Researcher: The target is riboflavin kinase from Candidatus Altarchaeales, possibly just one domain: MKIFTMKFKGTVASGLKEGAYYVEIYKEKIKNILGIVPFPGTLNLKCDKDVCAEIFDGLKNLKFKEIDGFDGLKGVRFIKCVIKKEKRTDAWIVIPEIRKHNFVEIISDVCLRKELKLKDRDEVSIFFVLNGNLLMFKSHYFQNEILKIS

The starting design is a 75-residue minibinder: MKKNKLEFIFFHEDPEGGLGFANLFPDDPDEVEIIIDLIESLREEFKELGREKEFEKLIKALEEYLERLKEEEEE

A model of the two together, with the target as the first chain:
Amino acid sequence: MKIFTMKFKGTVASGLKEGAYYVEIYKEKIKNILGIVPFPGTLNLKCDKDVCAEIFDGLKNLKFKEIDGFDGLKGVRFIKCVIKKEKRTDAWIVIPEIRKHNFVEIISDVCLRKELKLKDRDEVSIFFVLNGNLLMFKSHYFQNEILKIS
Amino acid sequence: MKKNKLEFIFFHEDPEGGLGFANLFPDDPDEVEIIIDLIESLREEFKELGREKEFEKLIKALEEYLERLKEEEEE
């Protein structure tokens, strides 16, 4: 049995108003797949480009909760997470089928900026777990780290 | 050696029911609590795989680790 626990830091960035629009379009499918009524908006996090690459490219072959493309819209996948500054709350990392931005987008059933009292440039921590095979991560850095567990 | 902002932590249950930790596993009780809660969200998946007994051993090991961390803070 193998579980990956992951943590990364992101910096709150100015959002694009398009996030609220797309959350509303996907709203009913999000309710069905995630069991939440999403707040109409995304929290956008600037992260290290290596973090973005691991999330979008390194995890693409895992089985996630997902919405297939419909009505000319592309599909989207979700990873359950916890976002933390002083307080913490449940959320979902959004992985679009086609990435157009170097942001990590987060959705929740609450307004994350209000719930966590976030302002632009604030730093937050994101935690998530995966049930999977370690060989799915091709980074030699992480494979060497597992060999050091005593 | 530069630390990446993404920390990968691997759990590896050994055959004796022990718990393996990656070098980067958190030692902050609040973070360990978050991880336990996230791993609890996998319970149904492990139940469907017929591996609920292994899952319970993992949760127990993490809770014991959390308790040790809390005792160290009190000292």

Where does it sit?

Modeller: The binder's first strand pairs with the target's strand at Thr5 and Lys7. Its first helix covers the target's Ile3, Val82, Phe127 and Val129, a hydrophobic patch bordered by Lys84, Arg88 and Asn131. The structures, and every gain, loss or tie, are computed rather than measured. All mutations are in the binder.

Researcher: How does a mutant with Leu6Val, Phe8Tyr and Glu31Trp compare with the starting design in affinity?

Modeller: It is predicted to fall far short, and cannot be placed reliably. Originally, loop residue Leu6 touches the target's Phe8 and Glu54, strand residue Phe8 meets the target's Met6 and Phe142, and helix residue Glu31 forms a salt bridge with the target's Lys7. Tryptophan cannot supply that charge, though any of these mutations could contribute. We keep the start as our working design.

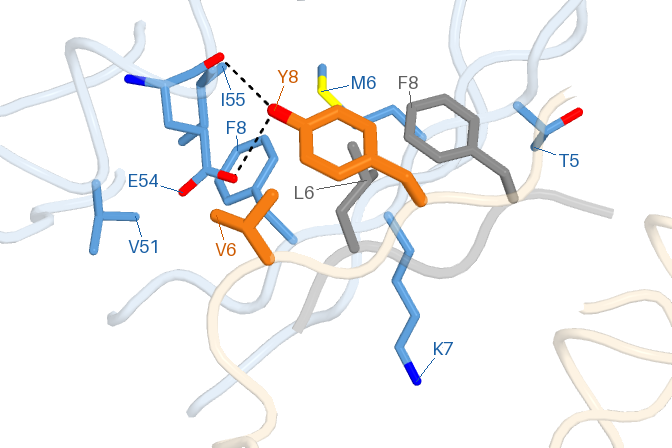
Phe8Tyr and Leu6Val near the target's Met6, Phe8 and Glu54, with old side chains gray, new ones orange and target residues blue. The close-ups each come from a single predicted structure, whose polar contacts are dashed; the text follows the consensus of the predictions, so the two can differ.

Researcher: Tell me plainly whether Phe8Ile, Leu19Ile and Asn23Gly help or harm binding.

Modeller: They help, by prediction, and this mutant becomes the working design. Ile8 stays against the target's Met6 but loses Phe142. Position 19, in the second strand, has no consistent contact either way, and loop residue Gly23 gives up a faint touch on the target's Glu145. The binder also shifts position. These contacts don't explain the gain.

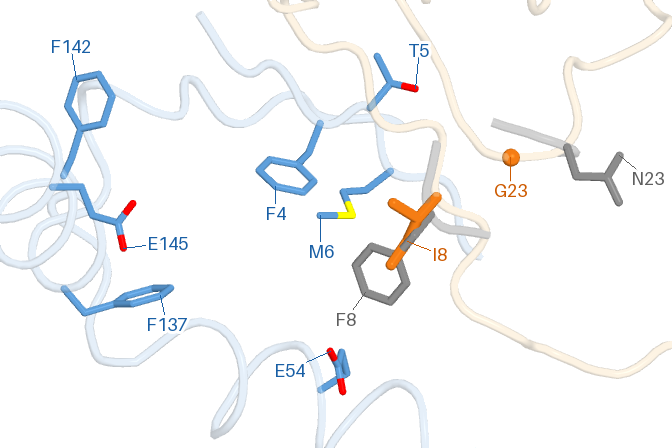
Phe8Ile and Asn23Gly with the target's Met6, Phe142 and Glu145.

Researcher: What do Glu7Gln, Ile9Ser and Glu54Thr do to affinity?

Modeller: They reduce predicted affinity sharply, leaving the placement uncertain. Binder Glu7 and Ile9 make backbone hydrogen bonds to the target's Lys7 and Thr5, while binder Glu54, in the second helix, only grazes the target's Met1. Backbone bonds need no particular side chain, but losing the acid beside Lys7, or putting polar serine in the strand, may unsettle the pairing.

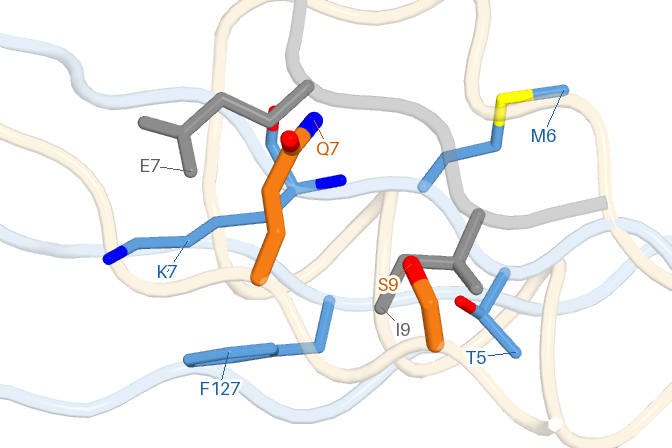
Glu7Gln and Ile9Ser, laid onto the earlier pose, by the target's Thr5 and Lys7.

Researcher: Say whether Glu7Ser, Leu38Phe and Phe46Tyr hurt or help.

Modeller: They hurt badly in the prediction, and no dependable arrangement emerges. Leu38, in the first helix, nestles among the target's Cys81, Val82, Phe127, Phe128 and Val129, where a rigid ring may not fit. Tyrosine adds a hydroxyl where Phe46 covers the target's Met1 and Ile3. Glu7 loses its charge too, so the cause is unresolved.

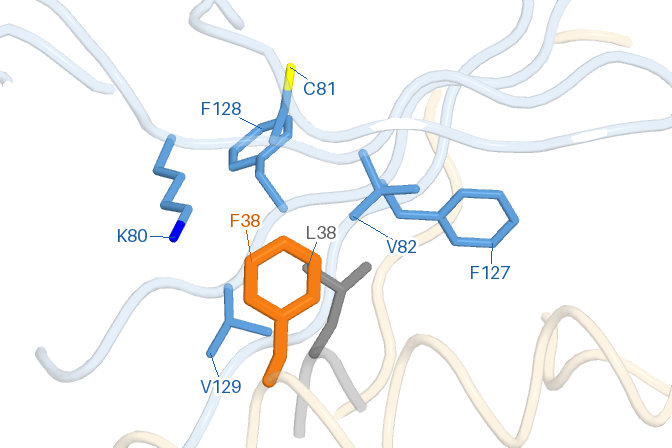
Leu38Phe among the target's Cys81, Val82, Phe127 and Val129.

Researcher: Can I order Asp37Glu, Glu45Asp and Arg51Trp without worrying about losing binding?

Modeller: No, predicted binding drops steeply. On the first helix, position 37 keeps its salt bridge to the target's Arg88, and 45 its hydrogen bond to Asn131. On the second, Trp51 still touches the target's Met1. However, the binder shifts, and the longer Glu37 lies near the target's Asp90, so repulsion may contribute.

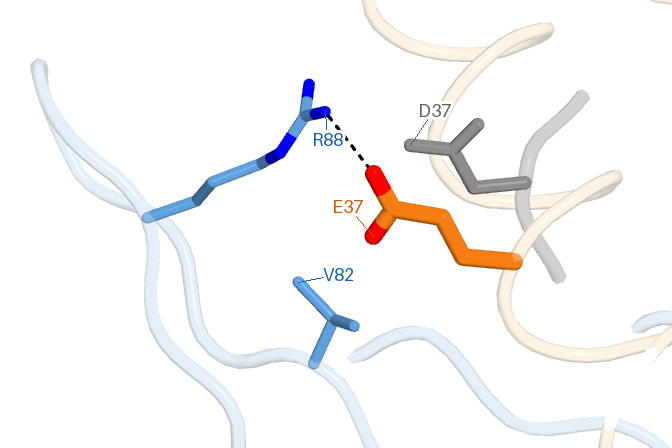
Asp37Glu beside the target's Val82 and Arg88.

Researcher: How does Glu31Asp with Leu49Ala and Glu63Lys compare with the working design?

Modeller: It matches it closely in predicted affinity. Asp31 keeps the target's Lys7 and Phe127 and adds a salt bridge to Lys84, so a shorter acid appears to suit this positive edge. Helix positions 49 and 63 stay clear of the target. New contacts elsewhere, including binder Asp28 with the target's Lys84, bring no net advantage, and the working design stays.

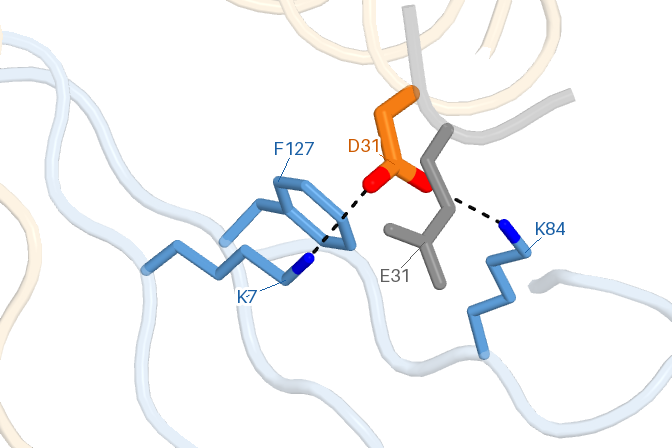
Glu31Asp with the target's Lys7, Lys84 and Phe127.

Researcher: Do Ile34Leu and Glu45Gln help or harm?

Modeller: They do great harm to predicted binding. Ile34, on the first helix, fits against the target's Val82, Lys84, Arg88 and Phe127, and leucine loses Lys84. Gln45 merely brushes the target's Asn131, where glutamate made a hydrogen bond. Binder Leu58 now reaches the target's Ile3, but branching at 34, charge at 45, or both seem to matter more.

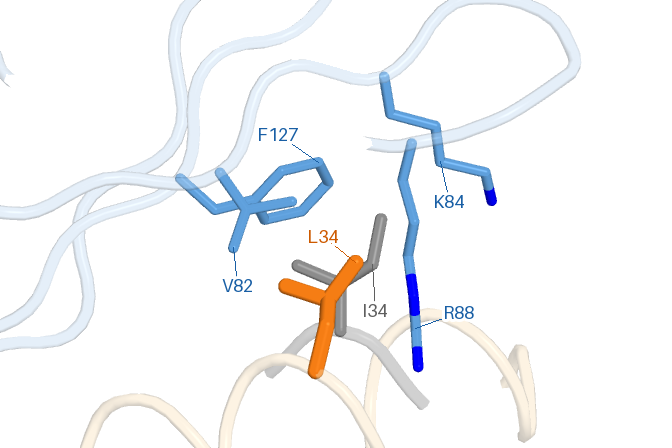
Ile34Leu against the target's Val82, Lys84, Arg88 and Phe127.

Researcher: What do Ile9Leu, Asp37Asn and Leu42Ser do to affinity?

Modeller: They greatly reduce it, as modelled. Leu9 preserves the backbone bond to the target's Thr5. But neutral Asn37 loses the salt bridge to the target's Arg88, and small, polar Ser42 leaves the target's Ile3, Val129 and Asn131, which leucine covered from the first helix. Those losses probably outweigh a new bridge from binder Asp30 to Arg88.

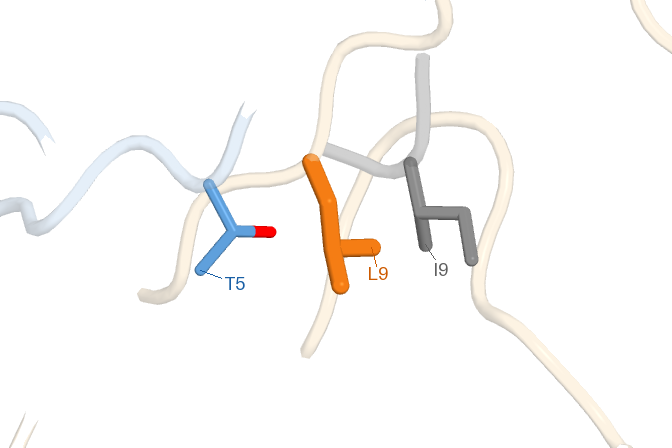
Ile9Leu beside the target's Thr5.

Researcher: Say whether Ile8Ala, Glu45Leu and Phe46Arg hurt or help.

Modeller: They are predicted to hurt severely, with no trustworthy placement. Alanine offers the target's Met6 less surface than isoleucine, and leucine's side chain cannot hydrogen-bond to the target's Asn131. Arginine brings a charge to where Phe46 rests on the target's nonpolar Met1 and Ile3. Each is a plausible cause.

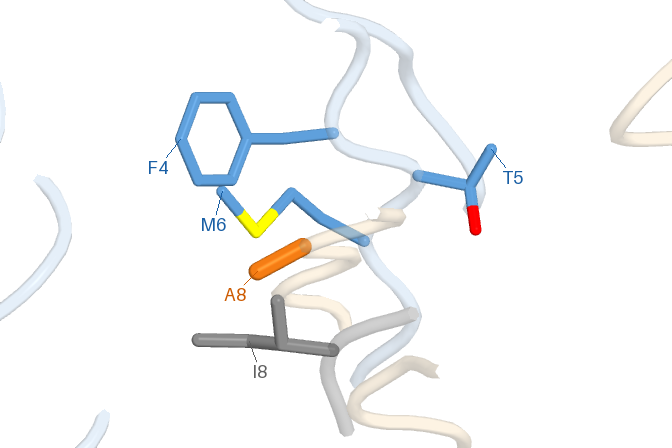
Ile8Ala, laid onto the earlier pose, near the target's Phe4, Thr5 and Met6.

Researcher: Can I safely order Lys5Ile, Phe10Ile and Glu54Asp?

Modeller: No, binding is expected to drop. Loop position 5 only skims the target near Lys7 and Phe8 either way. In the strand, Ile10 still meets the target's Lys2 and Phe4, as phenylalanine did. Asp54 loses its faint contact with the target's Met1. Binder Leu6 and Arg51 also let go of the target's Phe8 and Met1, respectively, suggesting that the edges loosen.

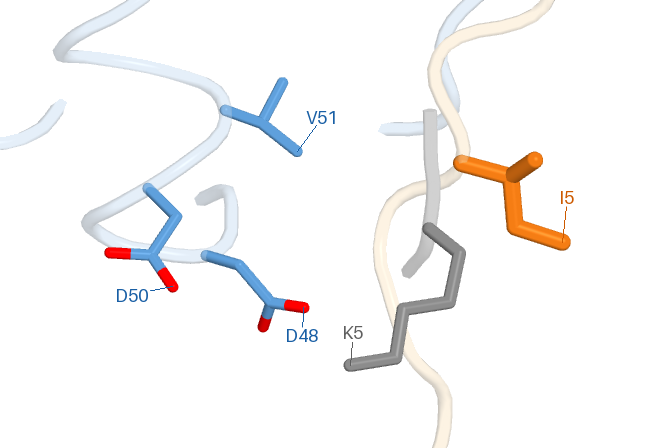
Lys5Ile near the target's Asp48, Asp50 and Val51.

Researcher: How does the mutant with Asp37Leu, Leu42Phe and Glu45Tyr compare?

Modeller: It falls far short of the working design in predicted affinity, and its position is unclear. It removes the acids that pair with the target's Arg88 and Asn131, and puts a ring where Leu42 fits against the target's Ile3 and Val129. Lost polar contacts, crowding or both could be responsible.

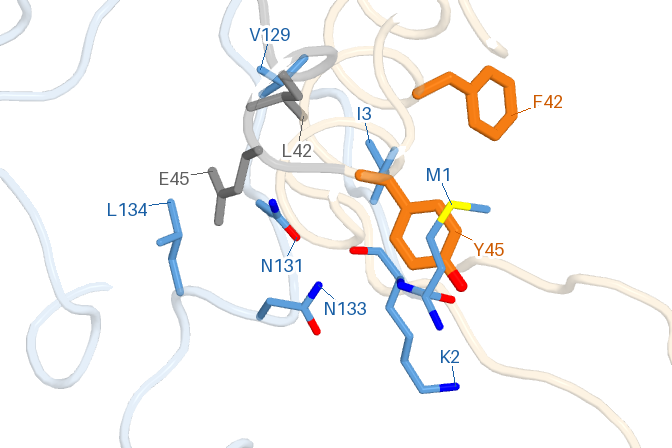
Leu42Phe and Glu45Tyr, laid onto the earlier pose, by the target's Ile3, Val129 and Asn131.

Researcher: Tell me whether Glu31Thr and Leu38Lys help or harm.

Modeller: They harm predicted binding heavily, and no convincing complex forms. Threonine cannot replace the salt bridge to the target's Lys7. Lysine would carry a charge into the hydrophobic patch that Leu38 occupies around the target's Val82, Phe127 and Val129. Burying an unpaired charge is usually costly, although it is not tested alone here.

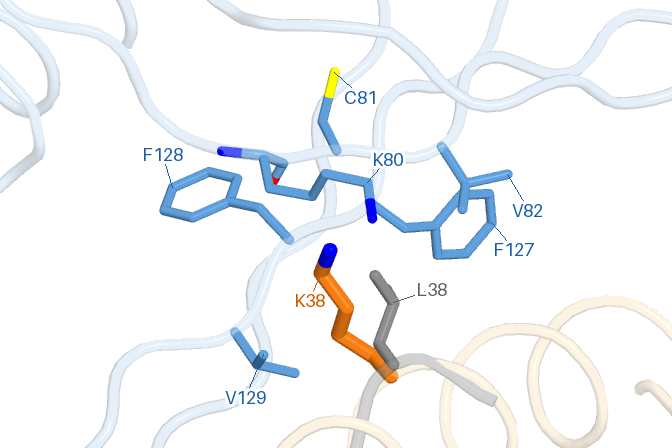
Leu38Lys, laid onto the earlier pose, among the target's Val82, Phe127 and Val129.

Researcher: What do Ile9Val and Ile35Ala do to affinity?

Modeller: They lower the predicted affinity. Val9 keeps the backbone bond and adds contact with the target's Thr5, Lys7 and Phe127. Ala35, on the first helix, still touches that Thr5. Binder Asp30 gains salt bridges to the target's Lys84 and Arg88, while binder Arg51 leaves Met1. The contacts don't account for the decline, though alanine may leave a gap.

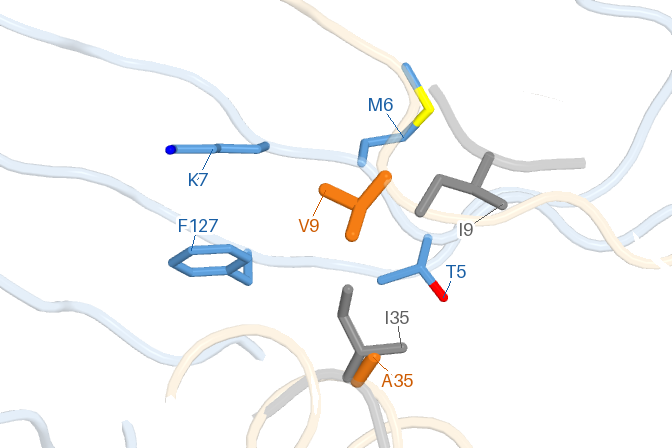
Ile9Val and Ile35Ala, with the old binder laid onto the new pose, near the target's Thr5, Lys7 and Phe127.

Researcher: Do Ile9His and Ile34Trp hurt or help?

Modeller: They hurt greatly, by prediction, and the binder has no reliable placement. Histidine puts a polar ring on the strand facing the target's Thr5. Tryptophan may be too large for the space Ile34 fills between the target's Val82, Lys84, Arg88 and Phe127.

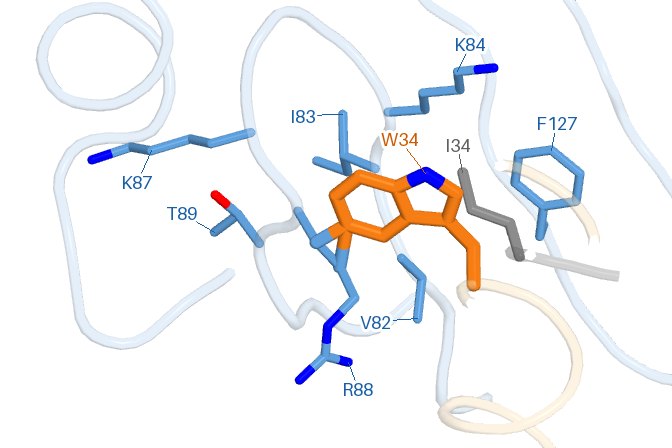
Ile34Trp beside the target's Val82, Lys84, Arg88 and Phe127.

Researcher: Can I order Ile9Ala with Glu73Ala without worrying about losing binding?

Modeller: Yes, predicted binding improves greatly, and this becomes the working design. Ala9 keeps the backbone bond to the target's Thr5, and position 73, on the second helix, stays off the target. Binder Ile8 now reaches the target's Tyr141, and Phe10 reaches Leu134 and Phe142. A small nonpolar side chain may let the strand settle better, but the mutations are not tested separately.

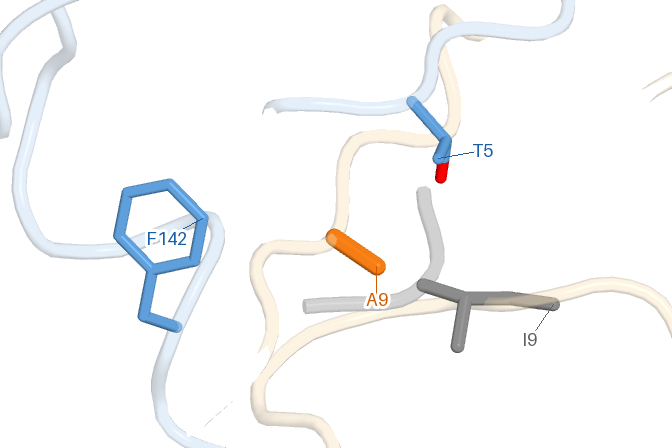
Ile9Ala with the target's Thr5 and Phe142.

Researcher: How does a mutant with Glu7Tyr, Asp14Gln and Glu31Arg compare with that design?

Modeller: It is predicted to fall far short, and cannot be positioned with confidence. Glu7 and Glu31 both lie against the target's Lys7, and strand residue Asp14 forms a salt bridge with the target's Lys148. All these acids disappear, and Arg31 may repel its former partner.

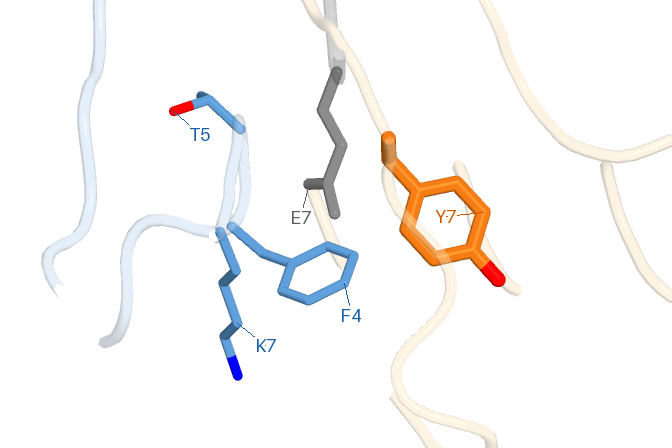
Glu7Tyr near the target's Phe4, Thr5 and Lys7.

Researcher: Which design comes out best?

Modeller: The one carrying Phe8Ile, Ile9Ala, Leu19Ile, Asn23Gly and Glu73Ala. It is predicted to bind far better than the start, with a confidently modelled interface.

Its sequence is: MKKNKLEIAFFHEDPEGGIGFAGLFPDDPDEVEIIIDLIESLREEFKELGREKEFEKLIKALEEYLERLKEEAEE

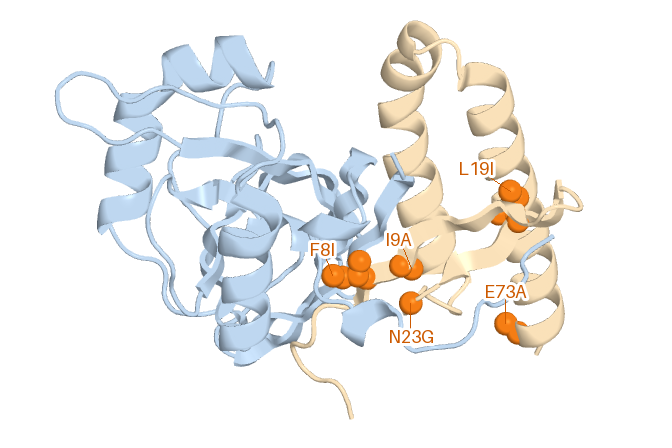
The final complex, with the target pale blue, the binder pale orange and side chains that differ from the start as orange spheres.

Researcher: What does this target want from a binder?

Modeller: The predictions favor backbone pairing from binder positions 7 and 9 to the target's Lys7 and Thr5, with alanine at 9 in the best design. Hydrophobic Ile8 and Phe10 flank it, together covering the target's Phe4, Met6 and Phe142. Binder Ile19 and Phe21 also pair with the target's tail, around Leu147 and Ile149.

Along the first helix, they favor aliphatic Ile34, Ile35, Leu38 and Leu42, plus Phe46, over the target's hydrophobic face. Around it they favor acids: Glu7 and either acid at 31 for the target's Lys7, Asp14 for Lys148, Asp37 for Arg88, and Glu45 for Asn131.

Since the mutations come in groups, individual preferences remain inferences. The predictions argue against removing those acids, assuming similar side chains are interchangeable, or putting rings, charges or polar groups in place of the helix's aliphatic contacts.